Client: The target is UPF0102 protein D9O50_07870, a bacterial protein, and the binder is a 116-residue nanobody. Residues are numbered sequentially along each chain, not by an antibody scheme.
Target sequence: MTECNDGGGAGSARRTSTARQVAGDGAEDRALAYLQQQGLRLCTRNFRCKAGEIDLIMNERVNAHDTLVFIEVRKRSSMRYGGAAGSVTPAKQARLIRAAHWYLARYRTMPPCRFDVIAFEREEMSWLKNAFAAA
Starting nanobody: EVQLVESGGGLVQAGGSLRLFCAASGFTLSDFYVAWLRQAPGKRREWVALISNDGITDYADSVKDRFTISRDNAKNTVSLQMNSLKPEDTAIYFCARLSFRYGILWGQGTQVTVSS

Computed backbone of the complex, before any changes:
């Protein structure tokens, strides 16, 4: 069973903020709400370590199998739309992969994992499952 | 077959130093993230140090500035230099290769005992 903190954002991130901080956090809030509507359960929000950070870490349960999902939330320019428009740069992928290793180092066994991207392009949100592989 | 073998553990007096080694066989260790973890009697296993495949390191606060993780790609090993040892550092130390594709590969562990 994948370990998950039940802290839905409240345990790790301050939600009291300036208007600008609320506006910046709005995309992550929308992504979280959408993913919860899709059945995912929040484990950790805004995980940070020296190696990097991860916007959302969530658990997806399908047919009694849990998958730990590391999620990057992005706002993208529309001019980058195309085959690889939803792609995270190699440098950003490396930072996410490092942060994920840091998060998982405390586990006795590696849970099934994947990396997803939620991309906002103006008024559209896209959920890219398995957007890139760690290995 | 793939495996990790730890060595270098032993008994040391407080304030002393030890160097642990983690040797990989059956695969190229430099392709992977490697961690050292430890488990003291009656406690949960805790991570100690991490080194990425490209050499980025990080440490638990309790060992920061006393322990150094490094890799020797020519010998296919990762090591943990432990300085200024304290009785609290007494534990079984485990090397782990982390892989999202292949899971975690553990060594059998090496005992470190720090006497006062």
């Amino acid at each position: 069973m994948t370990e998950c903190n039940d802290g839905g954002g409240a345990g790790s991130a301050r939600r009291t903020s300036t208007a600008r901080q609320v506006a910046g956090d709005g995309a992550e809030d929308r992504a979280l709400a959408y993913l919860q509507q899709q059945g995912l359960r929040l484990c950790t929000r805004n995980f940070r370590c020296k190696a990097g950070e991860i916007d959302l870490i969530m658990n997806e349960r399908v047919n009694a199998h849990d998958t730990l999902v590391f999620i990057e939330v992005r706002k993208r320019s529309s001019m980058r739309y195309g085959g690889a428009a939803g792609s995270v740069t190699p440098a950003k992928q490396a930072r996410l992969i490092r942060a994920a290793h840091w998060y998982l180092a405390r586990y006795r066994t590696m849970p099934p994992c994947r990396f997803d991207v939620i991309a906002f392009e103006r008024e559209e949100m896209s959920w890219l499952k398995n957007a890139f592989a760690a290995a | 077959e793939v495996q990790l073998v730890e060595s270098g553990g032993g008994l040391v007096q407080a304030g002393g130093s030890l160097r642990l080694f983690c040797a990989a066989s059956g695969f190229t260790l430099s392709d992977f993230y490697v961690a050292w973890l430890r488990q003291a009697p009656g406690k949960r296993r805790e991570w100690v140090a991490l080194i990425s495949n490209d050499g980025i390191t990080d440490y638990a606060d309790s060992v920061k500035d006393r322990f150094t993780i490094s890799r020797d790609n020519a010998k296919n090993t990762v090591s943990l230099q432990m300085n200024s040892l304290k009785p609290e550092d007494t534990a079984i130390y485990f090397c782990a290769r982390l892989s999202f594709r292949y899971g975690i590969l553990w060594g059998q562990g090496t005992q470190v005992t720090v006497s006062s």
How does the starting design sit?

Consultant: Its three binding loops cover a helix of the target running from A94 to R106, plus the loop that follows it. In CDR1, Y33 rests on the target's R98 and H101. In CDR2, L50 lies against W102, D54 forms a salt bridge with R98, and D58 touches K50 and W102. In CDR3, F100 fills a largely greasy pocket lined by A100, H101, L104, C113, F115 and A134, while L98 covers H101 and A105, and I104 meets T109 and M110. The framework helps too: W47 sits on W102 and A105, and W106 on R108. One blemish is R45, a positive charge close to the target's R108. The structures and the binding outcomes are all computed estimates; nothing here has been measured.

Client: The first round pairs L50→W in CDR2 with S99→G in CDR3. What happens?

Consultant: Predicted binding is far weaker, so the baseline stays as it is. L50 had a neat contact with the target's W102, and S99 only grazed M110. The model finds no dependable placement for the new version, so its contacts can't be read. Tryptophan's bulk may be too much beside W102, though the glycine could also contribute.

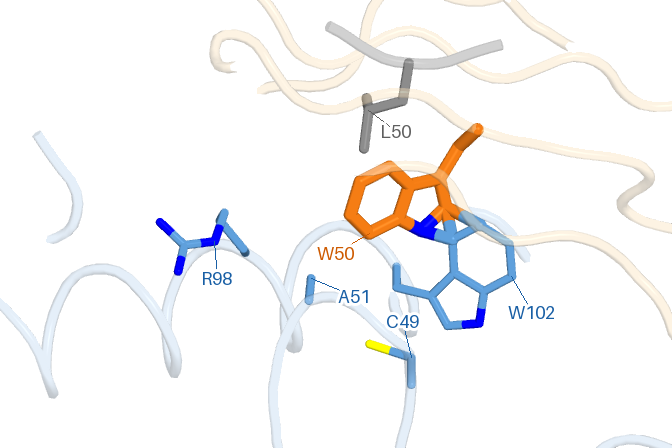
L50→W near the target's C49, A51, R98 and W102, with the old side chain in gray, the new one in orange and the target's residues in blue. Each close-up shows one of several predicted models, with close polar atoms joined by dashes; the discussion ignores those that don't recur across predictions.

Client: Next, N53→Y in CDR2 plus I104→H in CDR3?

Consultant: The modelled interface holds about level, and the baseline is kept. Position 53 has no steady contact with the target before or after. At 104, isoleucine's contact with T109 gives way to one with L104, M110 stays covered, and histidine adds a hydrogen bond to the backbone of L104. That looks like an even trade.

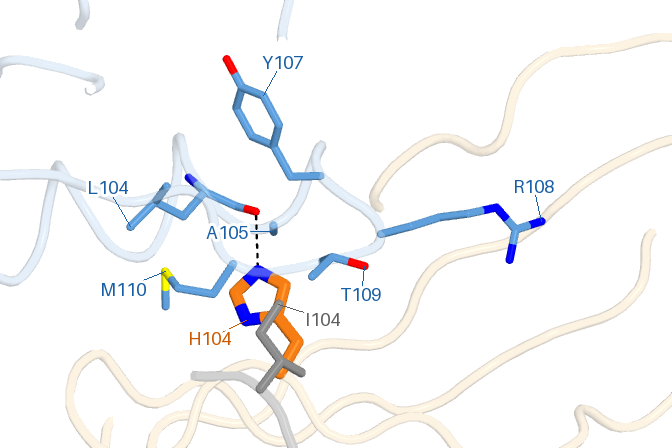
I104→H beside the target's L104, A105, Y107, R108, T109 and M110.

Client: And D58→T in CDR2 with S99→D in CDR3?

Consultant: This pair is expected to be a weaker binder, and the baseline doesn't change. D58 had been touching K50 and W102, with S99 at the edge of M110. The new pose is too uncertain to show what replaces those contacts, so they don't explain the drop or say which mutation matters more.

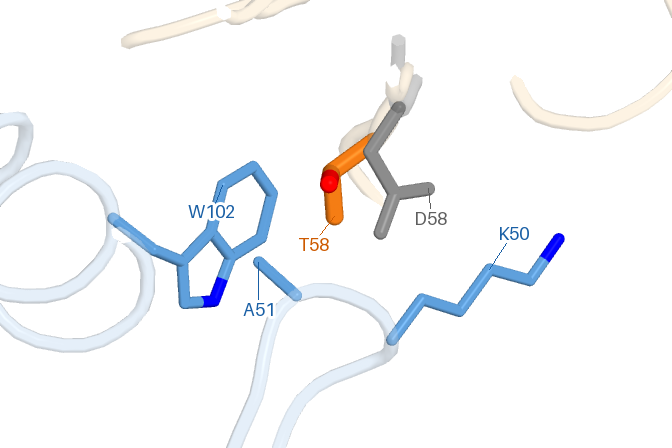
D58→T near the target's K50, A51 and W102.

Client: What about two CDR3 mutations together, L98→S and F100→E?

Consultant: They are predicted to destabilize the complex severely, so the baseline stands. L98 covered H101 and A105, and F100 filled the pocket between the helix and the strands. No trustworthy pose emerges for the pair. A likely reason is that glutamate brings a charge into a mostly greasy pocket, but serine's share can't be separated out.

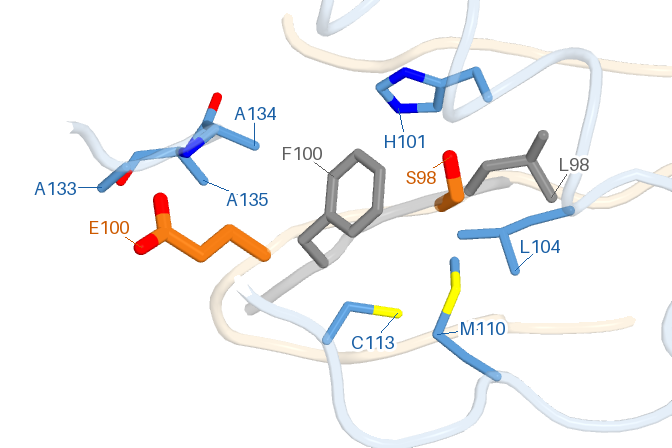
L98→S and F100→E, laid onto the earlier pose, with the target's H101, L104, M110, C113, A133, A134 and A135.

Client: Then Y33→L in CDR1 plus S99→A in CDR3?

Consultant: Predicted binding is much weaker, and the baseline remains. Y33 had spanned R98 and H101, while S99 made only a marginal contact with M110. The model can't place the new version reliably, and the old contacts alone don't account for so large a fall.

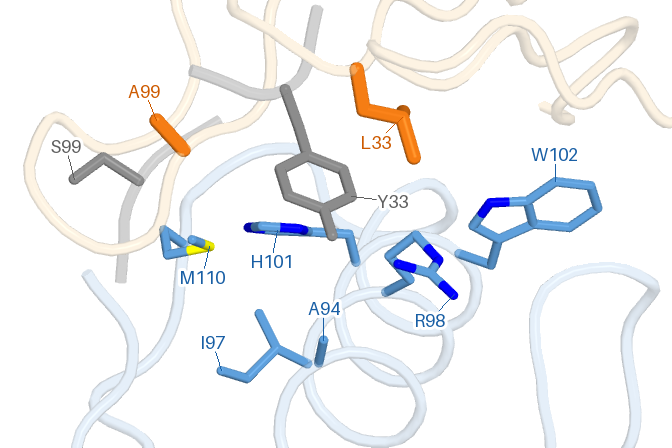
Y33→L and S99→A with the target's A94, I97, R98, H101, W102 and M110.

Client: How about L50→N in CDR2 and F100→L in CDR3?

Consultant: There is little to separate this version from the baseline, which is retained. N50 still lies on W102, and L100 keeps every pocket contact F100 had. Small shifts follow elsewhere: W47 lets go of A105, and I104 swaps T109 for Y107. Leucine is probably greasy and large enough to fill the pocket.

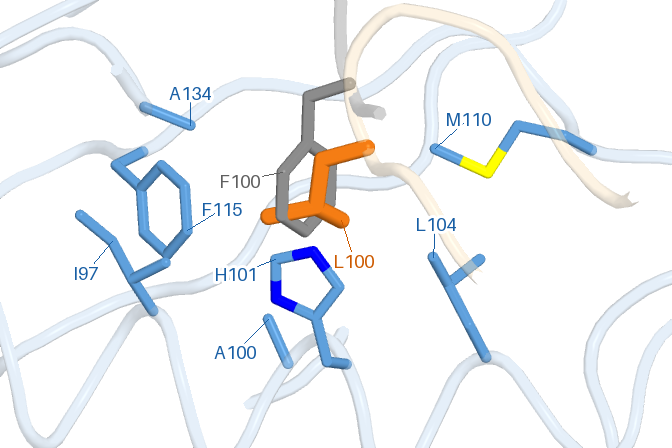
F100→L among the target's I97, A100, H101, L104, M110, F115 and A134.

Client: Next, D54→I in CDR2 with G103→L in CDR3?

Consultant: The modelled interface deteriorates sharply, and the baseline is unchanged. D54 was in a salt bridge with the target's R98, and G103 only skimmed M110. The new pose is unreliable, but isoleucine has no charge to offer R98, which probably hurts. Leucine at 103 may add to the damage.

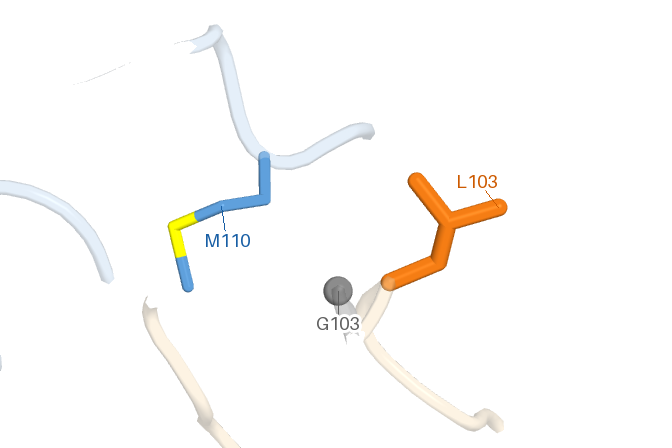
G103→L, laid onto the earlier pose, beside the target's M110.

Client: And D58→E in CDR2 plus G103→R in CDR3?

Consultant: It is expected to be a weaker binder, so the baseline carries on. Glutamate keeps the negative charge that D58 held near K50, whereas arginine puts a long, charged side chain where glycine had none. That bulk may be the problem, but the pose is too uncertain to confirm it.

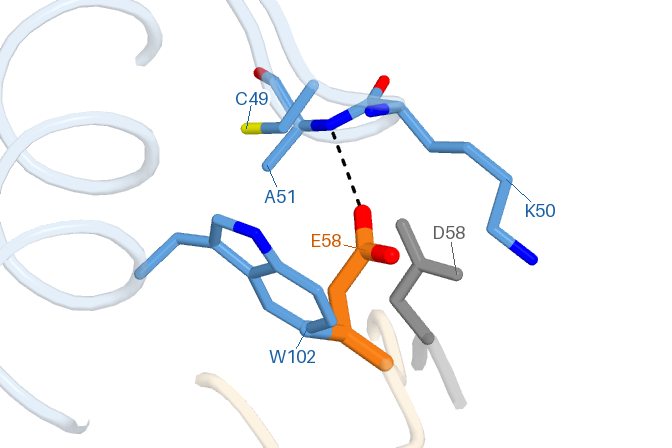
D58→E near the target's C49, K50, A51 and W102.

Client: What if two CDR2 positions become aromatic, L50→Y and D58→W?

Consultant: Predicted binding falls a long way, and the baseline is kept. Both original side chains touched W102, and D58 also reached K50. No clear arrangement replaces them. Two large rings may be too much to fit around W102, though the round can't say which one costs more.

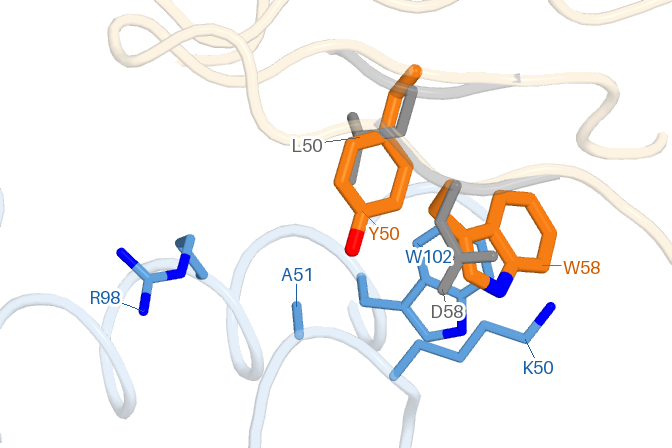
L50→Y and D58→W, laid onto the earlier pose, with the target's K50, A51, R98 and W102.

Client: Two prolines next: Y33→P in CDR1 and I56→P in CDR2?

Consultant: The prediction barely moves, and the baseline stays. P33 keeps H101 but loses R98, while P56 picks up R98, which I56 had not steadily touched. D58 gains a hydrogen bond to the backbone of K50, and W47 loses A105. Gains and losses seem to cancel.

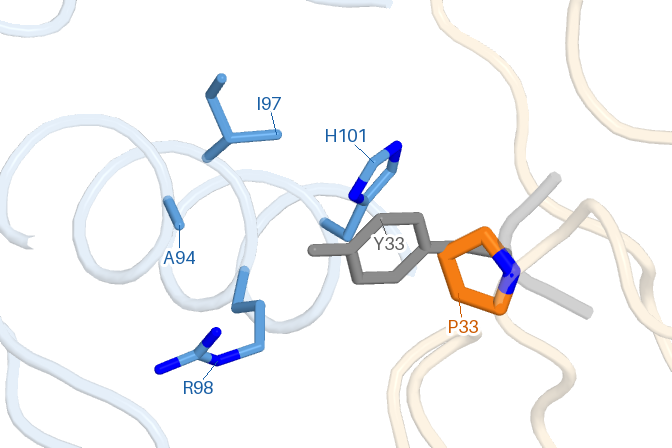
Y33→P beside the target's A94, I97, R98 and H101.

Client: Then D58→E in CDR2 with I104→R in CDR3?

Consultant: This pair is predicted to stabilize the complex, a plain improvement, and it becomes the new baseline. E58 now touches C49, K50, A51 and W102 and hydrogen-bonds to the backbone of K50 and A51. R104 gives up T109 and M110 for hydrogen bonds to the backbone of L104 and Y107, and F100's backbone bonds to that of A135. W106 loses its contacts with R108. The added polar links probably outweigh that loss. Since D58→E did poorly alongside G103→R, its effect appears to depend on its partner.

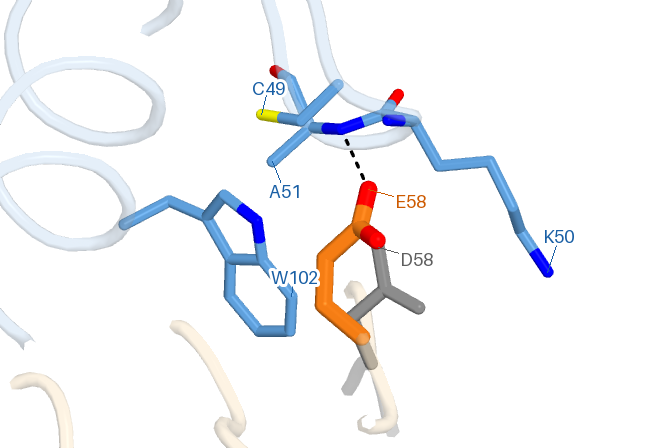
D58→E with the target's C49, K50, A51 and W102.

Client: On that baseline, Y33→L in CDR1 plus E58→P in CDR2?

Consultant: Predicted binding is far stronger, and this version takes over as the baseline. L33 keeps R98 but drops I97 and H101. P58 still covers K50, A51 and W102 without E58's hydrogen bonds. Around them, the binder's D61 forms a salt bridge with K50, L50 reaches R98, and R104 adds a hydrogen bond to the backbone of R108. The new charge pairing at K50 may help make up for the lost glutamate. Y33→L fared badly beside S99→A, so leucine can't take the credit by itself.

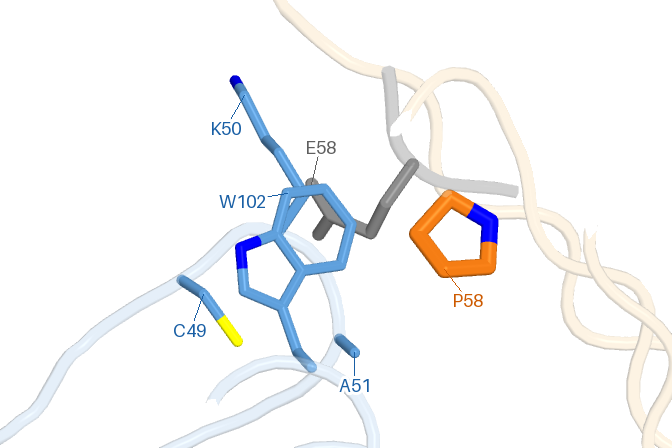
E58→P near the target's C49, K50, A51 and W102.

Client: Now P58→F in CDR2 with R101→W in CDR3?

Consultant: The modelled interface deteriorates heavily, so the baseline holds. P58 sat on K50, A51 and W102, and R101 lay against A135. Neither replacement settles into a dependable position. Phenylalanine may be too bulky for the spot proline occupied, but the tryptophan could be equally to blame.

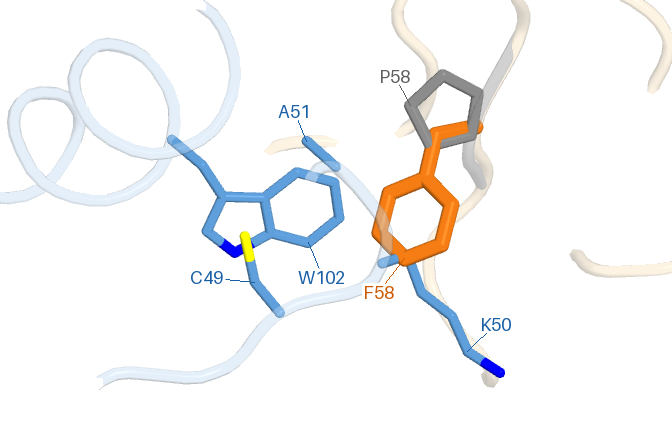
P58→F, laid onto the earlier pose, with the target's C49, K50, A51 and W102.

Client: And P58→E in CDR2 plus R104→Y in CDR3?

Consultant: It is expected to be a much weaker binder, and the baseline stays put. E58 touches only C49 and W102 here. Y104 keeps the hydrogen bond to the backbone of L104 but loses those to Y107 and R108. The D61 salt bridge with K50 disappears, as does F100's backbone bond with A135, and R45 again sits close to the like-charged R108. L33 gains H101, but the lost polar and charged links probably matter more.

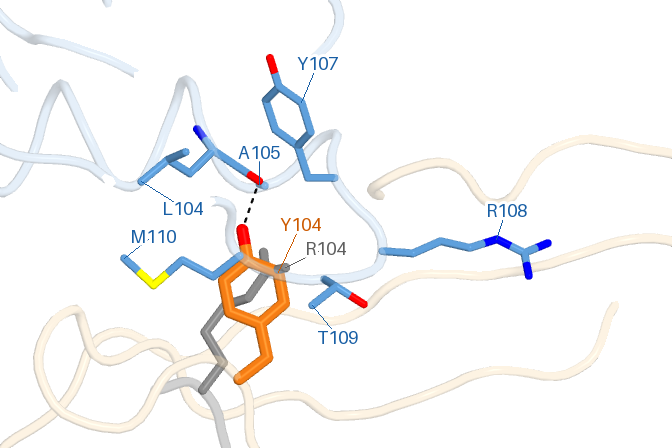
R104→Y among the target's L104, A105, Y107, R108, T109 and M110.

Client: What about D54→E in CDR2 with F100→I in CDR3?

Consultant: Predicted binding is far weaker, and the baseline isn't replaced. E54 keeps the negative charge but only brushes A94 and R98, without the salt bridge. I100 holds on to H101, C113, F115, A134 and the backbone bond with A135, yet loses F70, I97, A100, L104 and M110. Isoleucine is smaller than phenylalanine, so it probably fills less of the pocket.

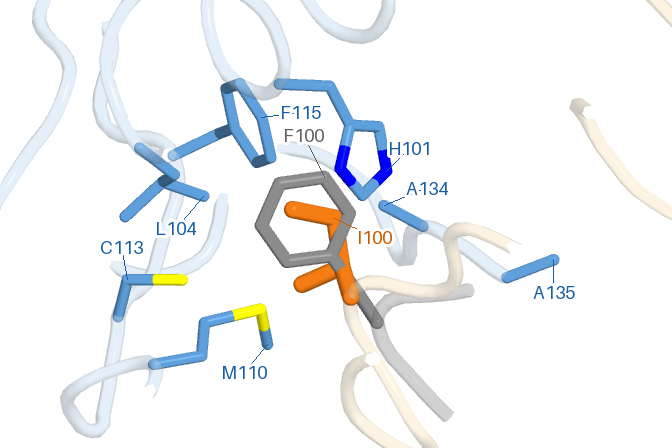
F100→I with the target's H101, L104, M110, C113, F115, A134 and A135.

Client: And L33→Y in CDR1 together with S99→D in CDR3?

Consultant: This pair is predicted to destabilize the complex strongly, so the baseline stands. Y33 regains I97 and H101 while keeping R98, and D99 rests on A135. Against that, R101 loses A135 and R104 loses its hydrogen bond to the backbone of R108. These modest losses don't fully explain the size of the drop.

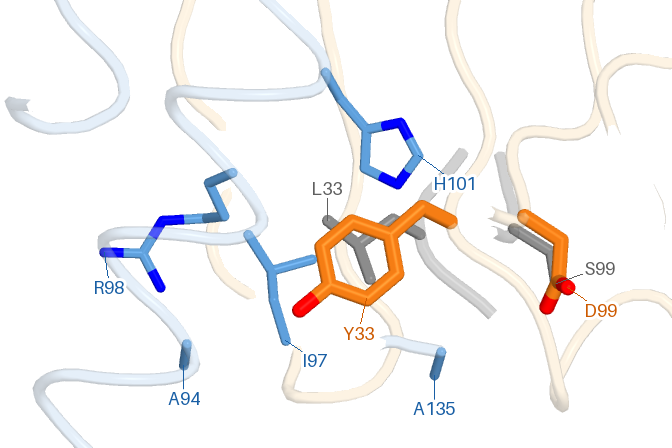
L33→Y and S99→D beside the target's A94, I97, R98, H101 and A135.

Client: Which design finishes on top?

Consultant: The baseline from the Y33→L + E58→P round. Relative to the start, it carries Y33→L, D58→P and I104→R. It is predicted to bind far more strongly than the starting design, though the model is only moderately confident in the interface.
Final nanobody: EVQLVESGGGLVQAGGSLRLFCAASGFTLSDFLVAWLRQAPGKRREWVALISNDGITPYADSVKDRFTISRDNAKNTVSLQMNSLKPEDTAIYFCARLSFRYGRLWGQGTQVTVSS

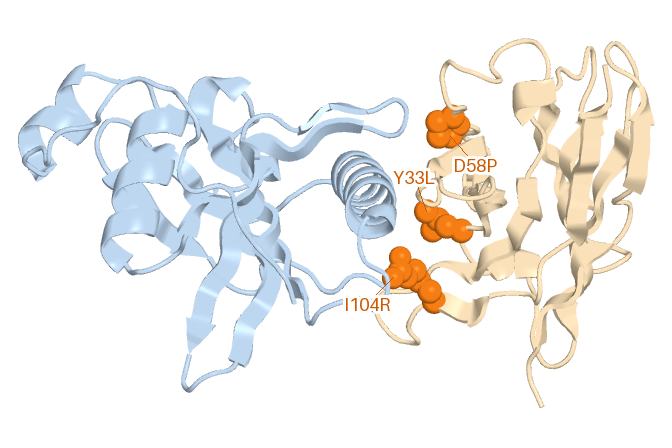
The whole final complex, with the target in pale blue, the binder in pale orange and the side chains that differ from the start as orange spheres.

Client: So what does this target want from a binder?

Consultant: The predictions favor a large, greasy side chain at 100 to fill the pocket between helix and strands. Phenylalanine serves in the best design and leucine held level, while glutamate and isoleucine appeared only in much weaker rounds. They also favor aspartate at 54 to pair with R98; neither isoleucine nor the longer glutamate did well, though each came with a second mutation.

Around W102, moderate size looks safer. Leucine or asparagine at 50 is tolerated, and proline at 58 belongs to the best design, whereas the rounds with large aromatics at either position fell far behind. Glutamate at 58 gave mixed results. D61 is worth keeping for its pairing with K50.

At 104, arginine suits the exposed backbone after the helix, histidine is tolerated, and tyrosine came with a large loss. At 33, leucine is in the best design, but its value seems to depend on its surroundings. Every change at 99 or 103 came in a weaker round, never alone, so the cautious choice is to leave that serine and glycine in place. The same caution applies to L98 and R101, each changed only once and in company.